# Mutating a nanobody against an archaeal CoA-binding protein

The target is a CoA-binding protein from Archaea: MMSIEDILLNTKKIAVIGASKDRTKPSRSVMRYLMRHGYICYPVNPTADYIGGIKAYKSILDIPDEIDVADVFLPSEKVMDVIDDIVKKGVKVLWLQEGIINEKAAEIARAHGIEVVMDKCMMKEHVKLRKEGKIESRPVLQDIPDDF

The starting nanobody, numbered sequentially along its chain: QVQLQESGGGLVQAGGSLRLSCAASGGDFSDLDMAWFRQAPGKAREFAAGIYEDGDHTDYEDSVKGRFTISRDNAKNTMYLQMNSLKPEDTAVYYCAARSLFGGIGGRNEGGYPYWGKGTQVTVSS

Co-folded model of the target and the binder:
Amino acid sequence: MMSIEDILLNTKKIAVIGASKDRTKPSRSVMRYLMRHGYICYPVNPTADYIGGIKAYKSILDIPDEIDVADVFLPSEKVMDVIDDIVKKGVKVLWLQEGIINEKAAEIARAHGIEVVMDKCMMKEHVKLRKEGKIESRPVLQDIPDDF
Amino acid sequence: QVQLQESGGGLVQAGGSLRLSCAASGGDFSDLDMAWFRQAPGKAREFAAGIYEDGDHTDYEDSVKGRFTISRDNAKNTMYLQMNSLKPEDTAVYYCAARSLFGGIGGRNEGGYPYWGKGTQVTVSS
């Protein structure tokens, strides 16, 4: 079982599942933070071509890169709608954001060798570990639109 | 919650320099993205410079790039704006703005910042 520190140190490409067109939503705050700190974020939203000027994908399977983390902002009961695609994509980590818990999805992910984090914010965990001196910010790797 | 206080404004001749300070209290300074906005007479308030919470990533509006330097000192809970080669068109009220990483959007839009100072007047005479 990987620690959160190990996950944050050893991952780079993040699919943001349930990325919102609304700049005020948590998925947007987390994406801004992660991109600023050296992660590459791929928004996934079945109803949008772009999120904040970044190309969005209808499904994680449509992303033409390998994905390290599936970072999920869907209601807990909707996680089951995407778990099969996440497993098929072959991510290293399933991360369910704050307030999102789905033990059935977690069981499926673990059975395929996927590490699971639930009910935690990637941004808050990264801030915490950076303040503790356990991780450092990495150089920006992705063009971040001005008003993202 | 977070309270911001600007200082260092004043009257200066064109070509001169000023250093603005913004002291922050009522929160964890190390969690703040911060920015300077300015409002010239009769104009909308506009972004001038921004700095991320890590102190390493900065952003400048084109008209100030190369002349203004934003910085921060987390031990003093203070952000700075060093303004060199001042021009009459730099005359404005300068506002310190902040957002917590856990709230607000940041960026170049004033709507991205929930916390604001009262402003400090900078007047550049020709």

Every structure and binding effect described here is predicted by computation rather than measured.

## H57W + I105L

What does H57W + I105L do to the starting design?

Predicted binding is much weaker. Originally, His57 in CDR2 grazes the target's Arg36, Ser137 and Val140, while Ile105 in CDR3 rests against its Thr24. The mutant cannot be placed reliably, so contacts cannot explain the loss. The starting design remains the baseline.

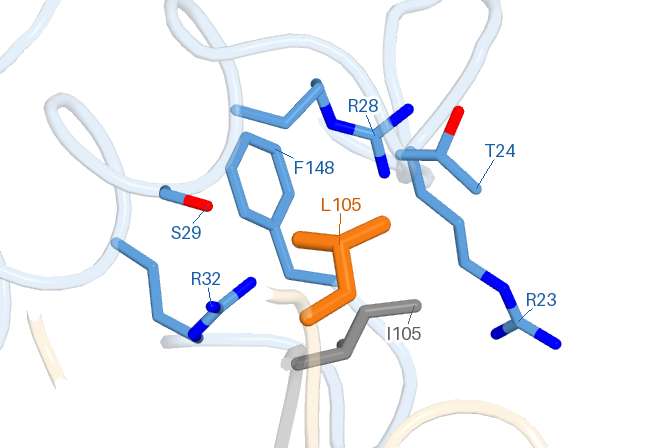
I105L near target Arg23, Thr24 and Arg32, with the old side chain gray, the new one orange and target residues blue. The close-ups each come from a single predicted structure, whose polar contacts are dashed; some don't hold up in repeat predictions, and the text doesn't count them.

## D56N + H57W

How does H57W fare alongside D56N?

This mutant ranks lower and is dropped. In CDR2, Asn56 gains a hydrogen bond to target Ser137, where Asp56 has no steady partner, and binder Leu101 gains contact with target Val127. Trp57 only brushes target Val140. These contacts do not readily explain the decline.

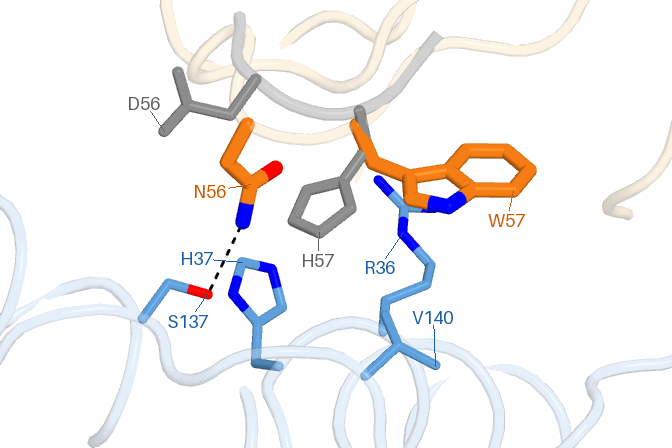
D56N + H57W beside target Arg36, His37, Ser137 and Val140.

## N109D

What happens when N109D adds a negative charge to CDR3?

Predicted binding weakens, so Asn109 stays. Its light touch on target Asp147 disappears, perhaps because the two aspartates repel. Despite some new contacts elsewhere, binder Asp33 loses its salt bridge to target Arg36, and binder Glu53 its hydrogen bond to target His37.

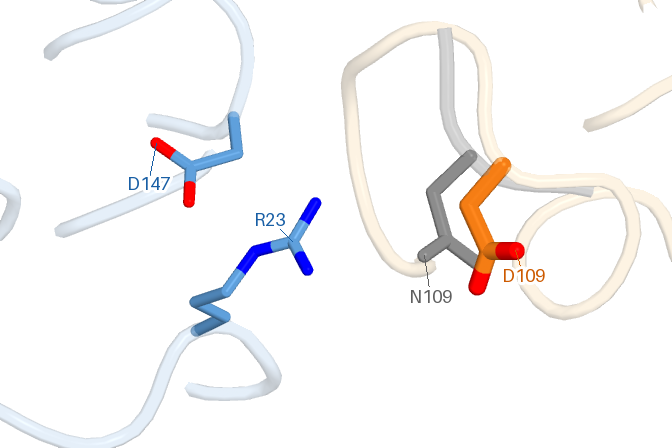
N109D with target Arg23 and Asp147.

## I105L

Does I105L matter on its own?

Yes, it ranks below the baseline. Ile105 packs against target Thr24, whereas the leucine mutant has no dependable pose. Since the two side chains are isomers, shape probably matters more here than hydrophobicity.

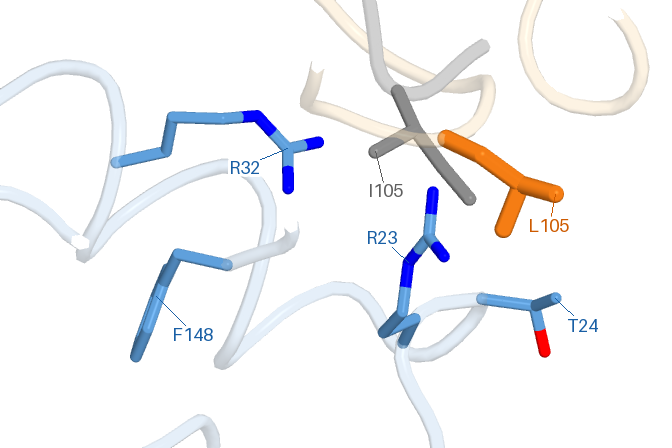
I105L among target Arg23, Thr24, Arg32 and Phe148.

## G107R

How does CDR3 respond to G107R?

The mutant ranks lower. Gly107 has no lasting target contact, and the mutant's placement is uncertain. Arginine may restrict a loop that relies on glycine's flexibility.

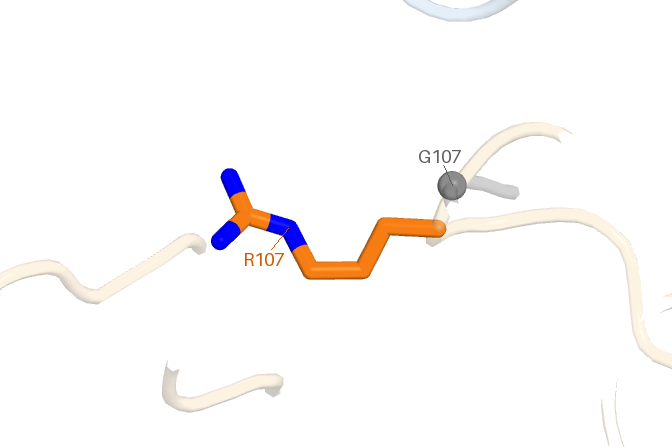
G107R, with no target residue close enough to draw.

## D28T + D56N

What comes of removing two negative charges with D28T + D56N?

Predicted binding is weaker, leaving the baseline unchanged. Asp28 in CDR1 forms a salt bridge with target Lys131, which threonine cannot reproduce. That is a plausible cost, but with two mutations and no trustworthy pose, the cause stays open.

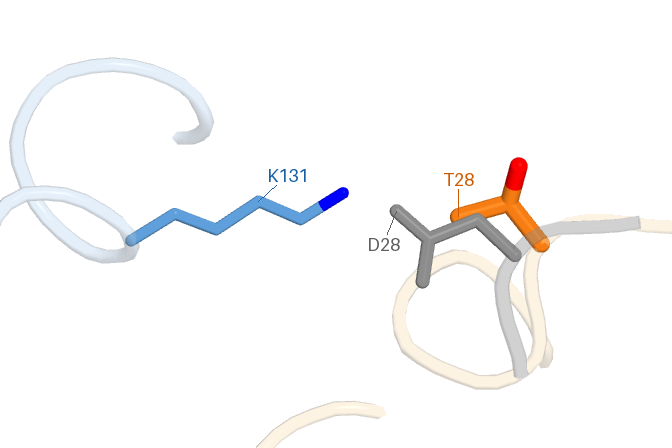
D28T beside target Lys131.

## Y52D + D56N

What if D56N is paired with Y52D?

The mutant ranks far higher and becomes the baseline. Tyr52 lies against target Arg36, while the smaller Asp52 only skims Arg36 and His37. Asn56, unlike the earlier aspartate, hydrogen-bonds to the backbone of target Arg36 and Arg138 and packs against Ser137.

Nearby, binder Asp54 gains a hydrogen bond to target His37, plus packing and a salt bridge with target Arg130. Removing the bulky ring may let CDR2 settle closer, though this comparison cannot separate the two mutations.

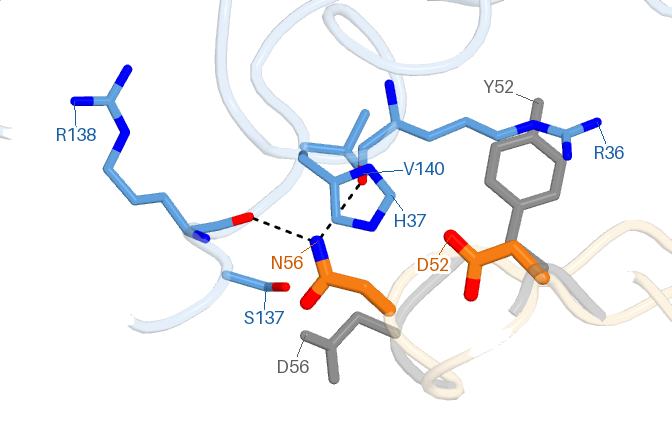
Y52D + D56N near target Arg36, His37, Ser137 and Arg138, with the old binder laid onto the new pose.

## G107F

What does an aromatic ring, through G107F, do to this baseline?

It makes predicted binding much weaker. Gly107 now shares a backbone-to-backbone hydrogen bond with target Phe148, which Phe107 trades for packing against target Arg36. Together with G107R, this suggests that the loop favors a conformation easiest for glycine, which is retained.

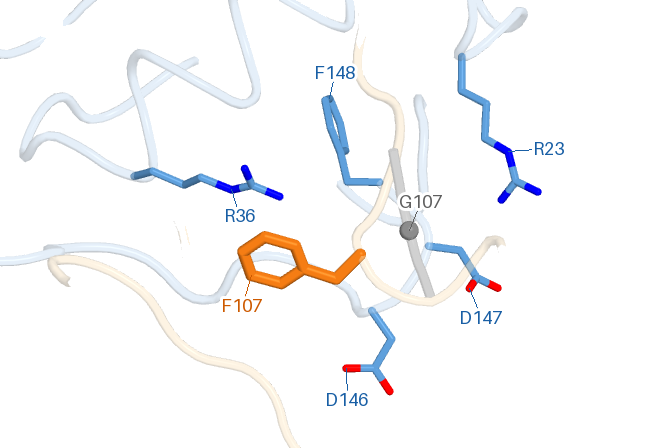
G107F with target Arg23, Arg36, Asp146 and Phe148.

## D33P

How does D33P in CDR1 compare?

It ranks far lower. Asp33 forms a salt bridge with target Arg36, and the mutant finds no convincing pose. Proline both removes the charge and constrains the backbone, and either could be responsible.

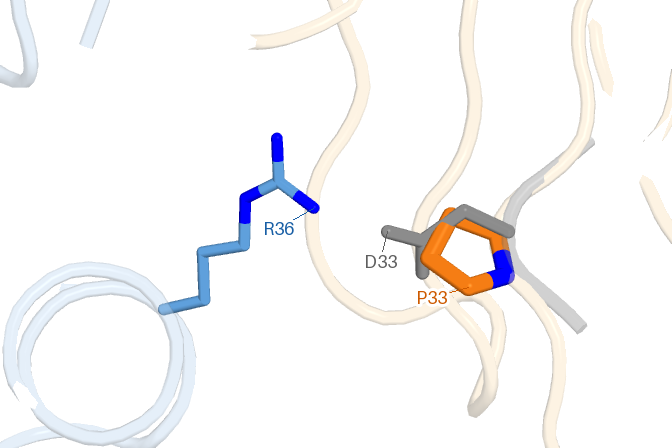
D33P beside target Arg36, with the mutant laid onto the earlier design's pose.

## E53D + N56D

What follows from placing two aspartates in CDR2 with E53D + N56D?

Much weaker predicted binding follows, and neither is kept. Glu53 hydrogen-bonds to target His37 and pairs with target Arg130, while Asn56 holds the target's backbone. The mutant cannot be positioned with confidence, so it is unclear which contacts suffer.

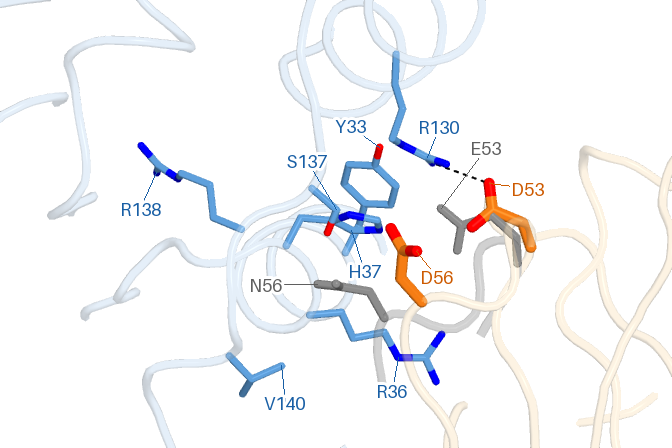
E53D + N56D near target Arg36, His37, Arg130 and Arg138.

## H57W

How does H57W do alone, now that Y52D + D56N is in place?

It ranks higher and joins the baseline. Both histidine and tryptophan pack against target Arg36 and Val140, but the larger ring probably covers them more fully. The earlier mutants containing H57W carry other mutations and start from a His57 that hardly reaches this patch, so the benefit seems to depend on context.

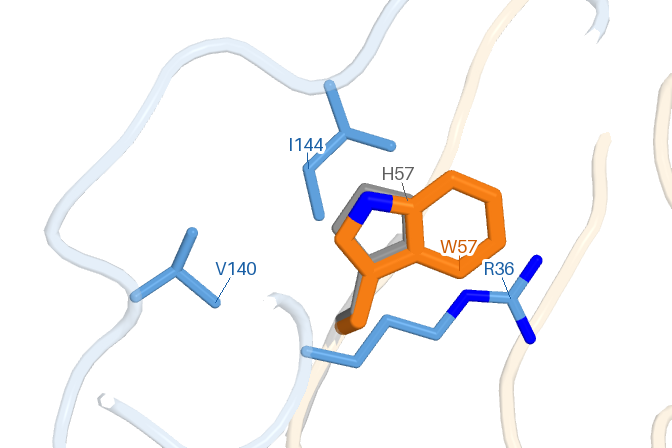
H57W with target Arg36, Val140 and Ile144.

## L101I

Does moving a side-chain branch with L101I make a difference?

Predicted binding grows stronger, and Ile101 is carried forward. Either CDR3 residue sits against target Tyr33 and Met123, so the partners alone do not explain the gain. Isoleucine may fit this hydrophobic surface more closely.

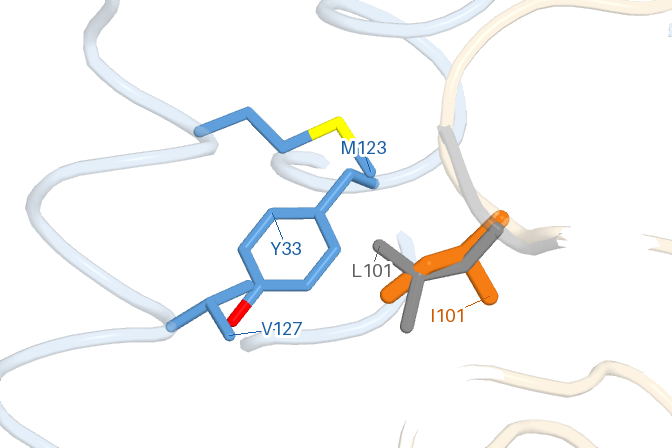
L101I beside target Tyr33, Met123 and Val127.

## I101R

What about a charge at the same position, I101R?

That mutant ranks far below the baseline. Ile101 contacts target Tyr33 and Met123, but with arginine no reliable pose emerges. A long, charged side chain is probably ill suited to a patch that accepts leucine and isoleucine.

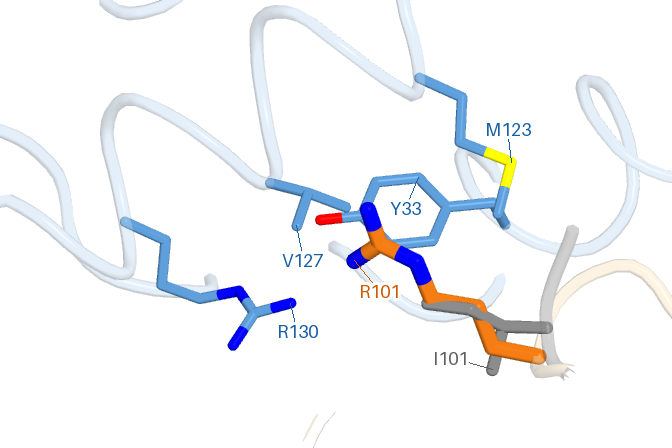
I101R near target Tyr33, Met123, Val127 and Arg130, with the mutant laid onto the earlier design's pose.

## D54N

What is the effect of swapping an acid for its amide with D54N?

Predicted binding becomes far weaker, so Asp54 stays. Asn54 still packs against target Arg130, but a hydrogen bond replaces the salt bridge, and the bond to target Ser137 is lost. Binder Asn56 now hydrogen-bonds to Ser137 instead of packing there, and binder Glu53 loses its packing against Arg130. With size almost unchanged, the missing charge is the likely cause.

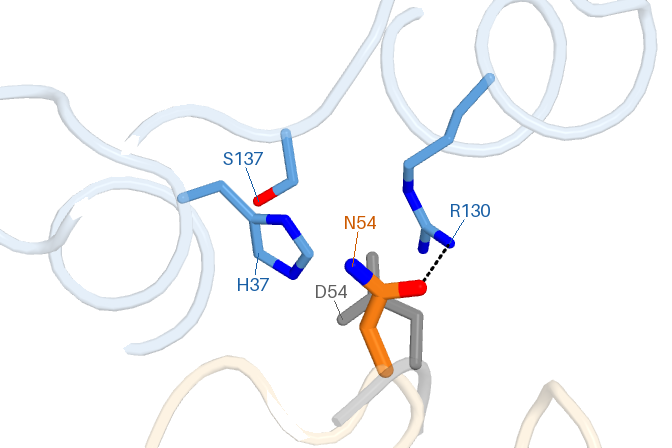
D54N with target His37, Arg130 and Ser137.

## N56D

What happens when N56D alone restores the starting residue?

The design ranks much lower, and Asn56 is kept. Asp56 loses the hydrogen bonds to the backbone of target Arg36 and Arg138 and scarcely reaches Ser137. Binder Asp54 and Trp57 also lose contacts. Asparagine's amide can donate hydrogen bonds to backbone carbonyls, as aspartate cannot, which probably anchors CDR2 in this pose.

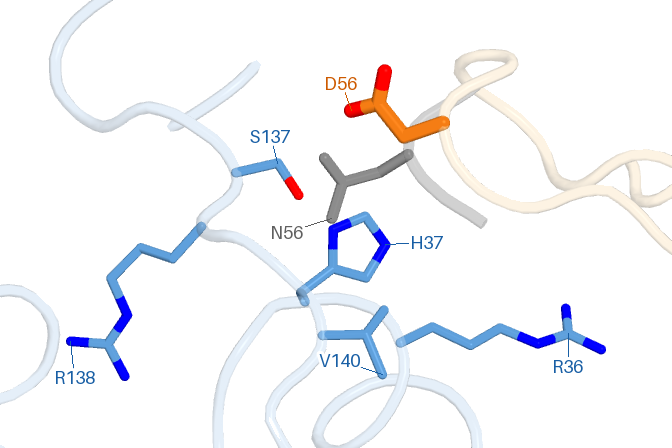
N56D among target Arg36, Ser137, Arg138 and Val140.

## I105T

How does a smaller, polar residue fare in I105T?

Predicted binding is about the same, and the baseline keeps Ile105. Isoleucine packs against target Arg23 and Thr24. Threonine retains the Arg23 packing and makes backbone hydrogen bonds to target Arg23 and Arg32, while binder Ser30 loses its bond to target Lys131. These changes may cancel. Threonine also shares the beta branch that leucine lacks, though I105L comes from a different baseline.

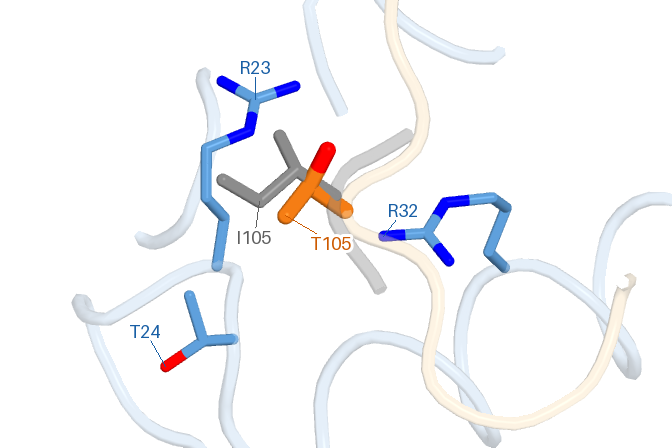
I105T beside target Arg23, Thr24 and Arg32.

## E53D

What does E53D do by itself?

The rank is essentially unchanged, and Glu53 stays. The shorter Asp53 gives up packing against target Arg130 but preserves that salt bridge and the hydrogen bond to target His37. This points to N56D as the main liability in E53D + N56D.

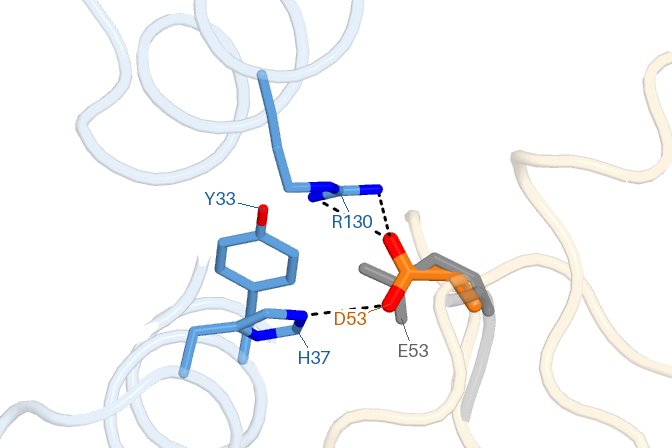
E53D with target Tyr33, His37 and Arg130.

## Y52D + D56N + H57W + L101I

Which design comes out on top?

It carries these four mutations, ranks far higher than the start and has a confidently predicted interface: QVQLQESGGGLVQAGGSLRLSCAASGGDFSDLDMAWFRQAPGKAREFAAGIDEDGNWTDYEDSVKGRFTISRDNAKNTMYLQMNSLKPEDTAVYYCAARSIFGGIGGRNEGGYPYWGKGTQVTVSS

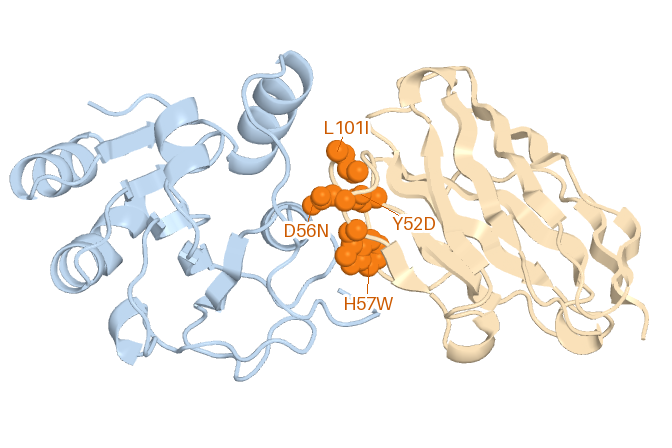
The whole final complex, with the target pale blue, the binder pale orange and side chains that differ from the start as orange spheres.

What does this target want from a binder?

The predictions favor acidic residues facing the target's basic helices: binder Asp28 and Asp31 at Lys131, Asp33 at Arg36, and Asp54 with either acid at position 53 at Arg130. CDR2 does best with Asn56 bonding to the target's backbone, accompanied by Asp52, and with Trp57 over target Arg36 and Val140.

In CDR3, they favor hydrophobic packing, with Ile101 on target Tyr33 and Met123 and the unvaried Phe102 on target Met123, Lys124 and Val127. Binder position 105 suits isoleucine or threonine, and position 107 glycine.

They disfavor proline at binder position 33, neutralizing Asp54, an acid at 56 or 109, arginine at 101, leucine at 105 and bulky side chains at 107.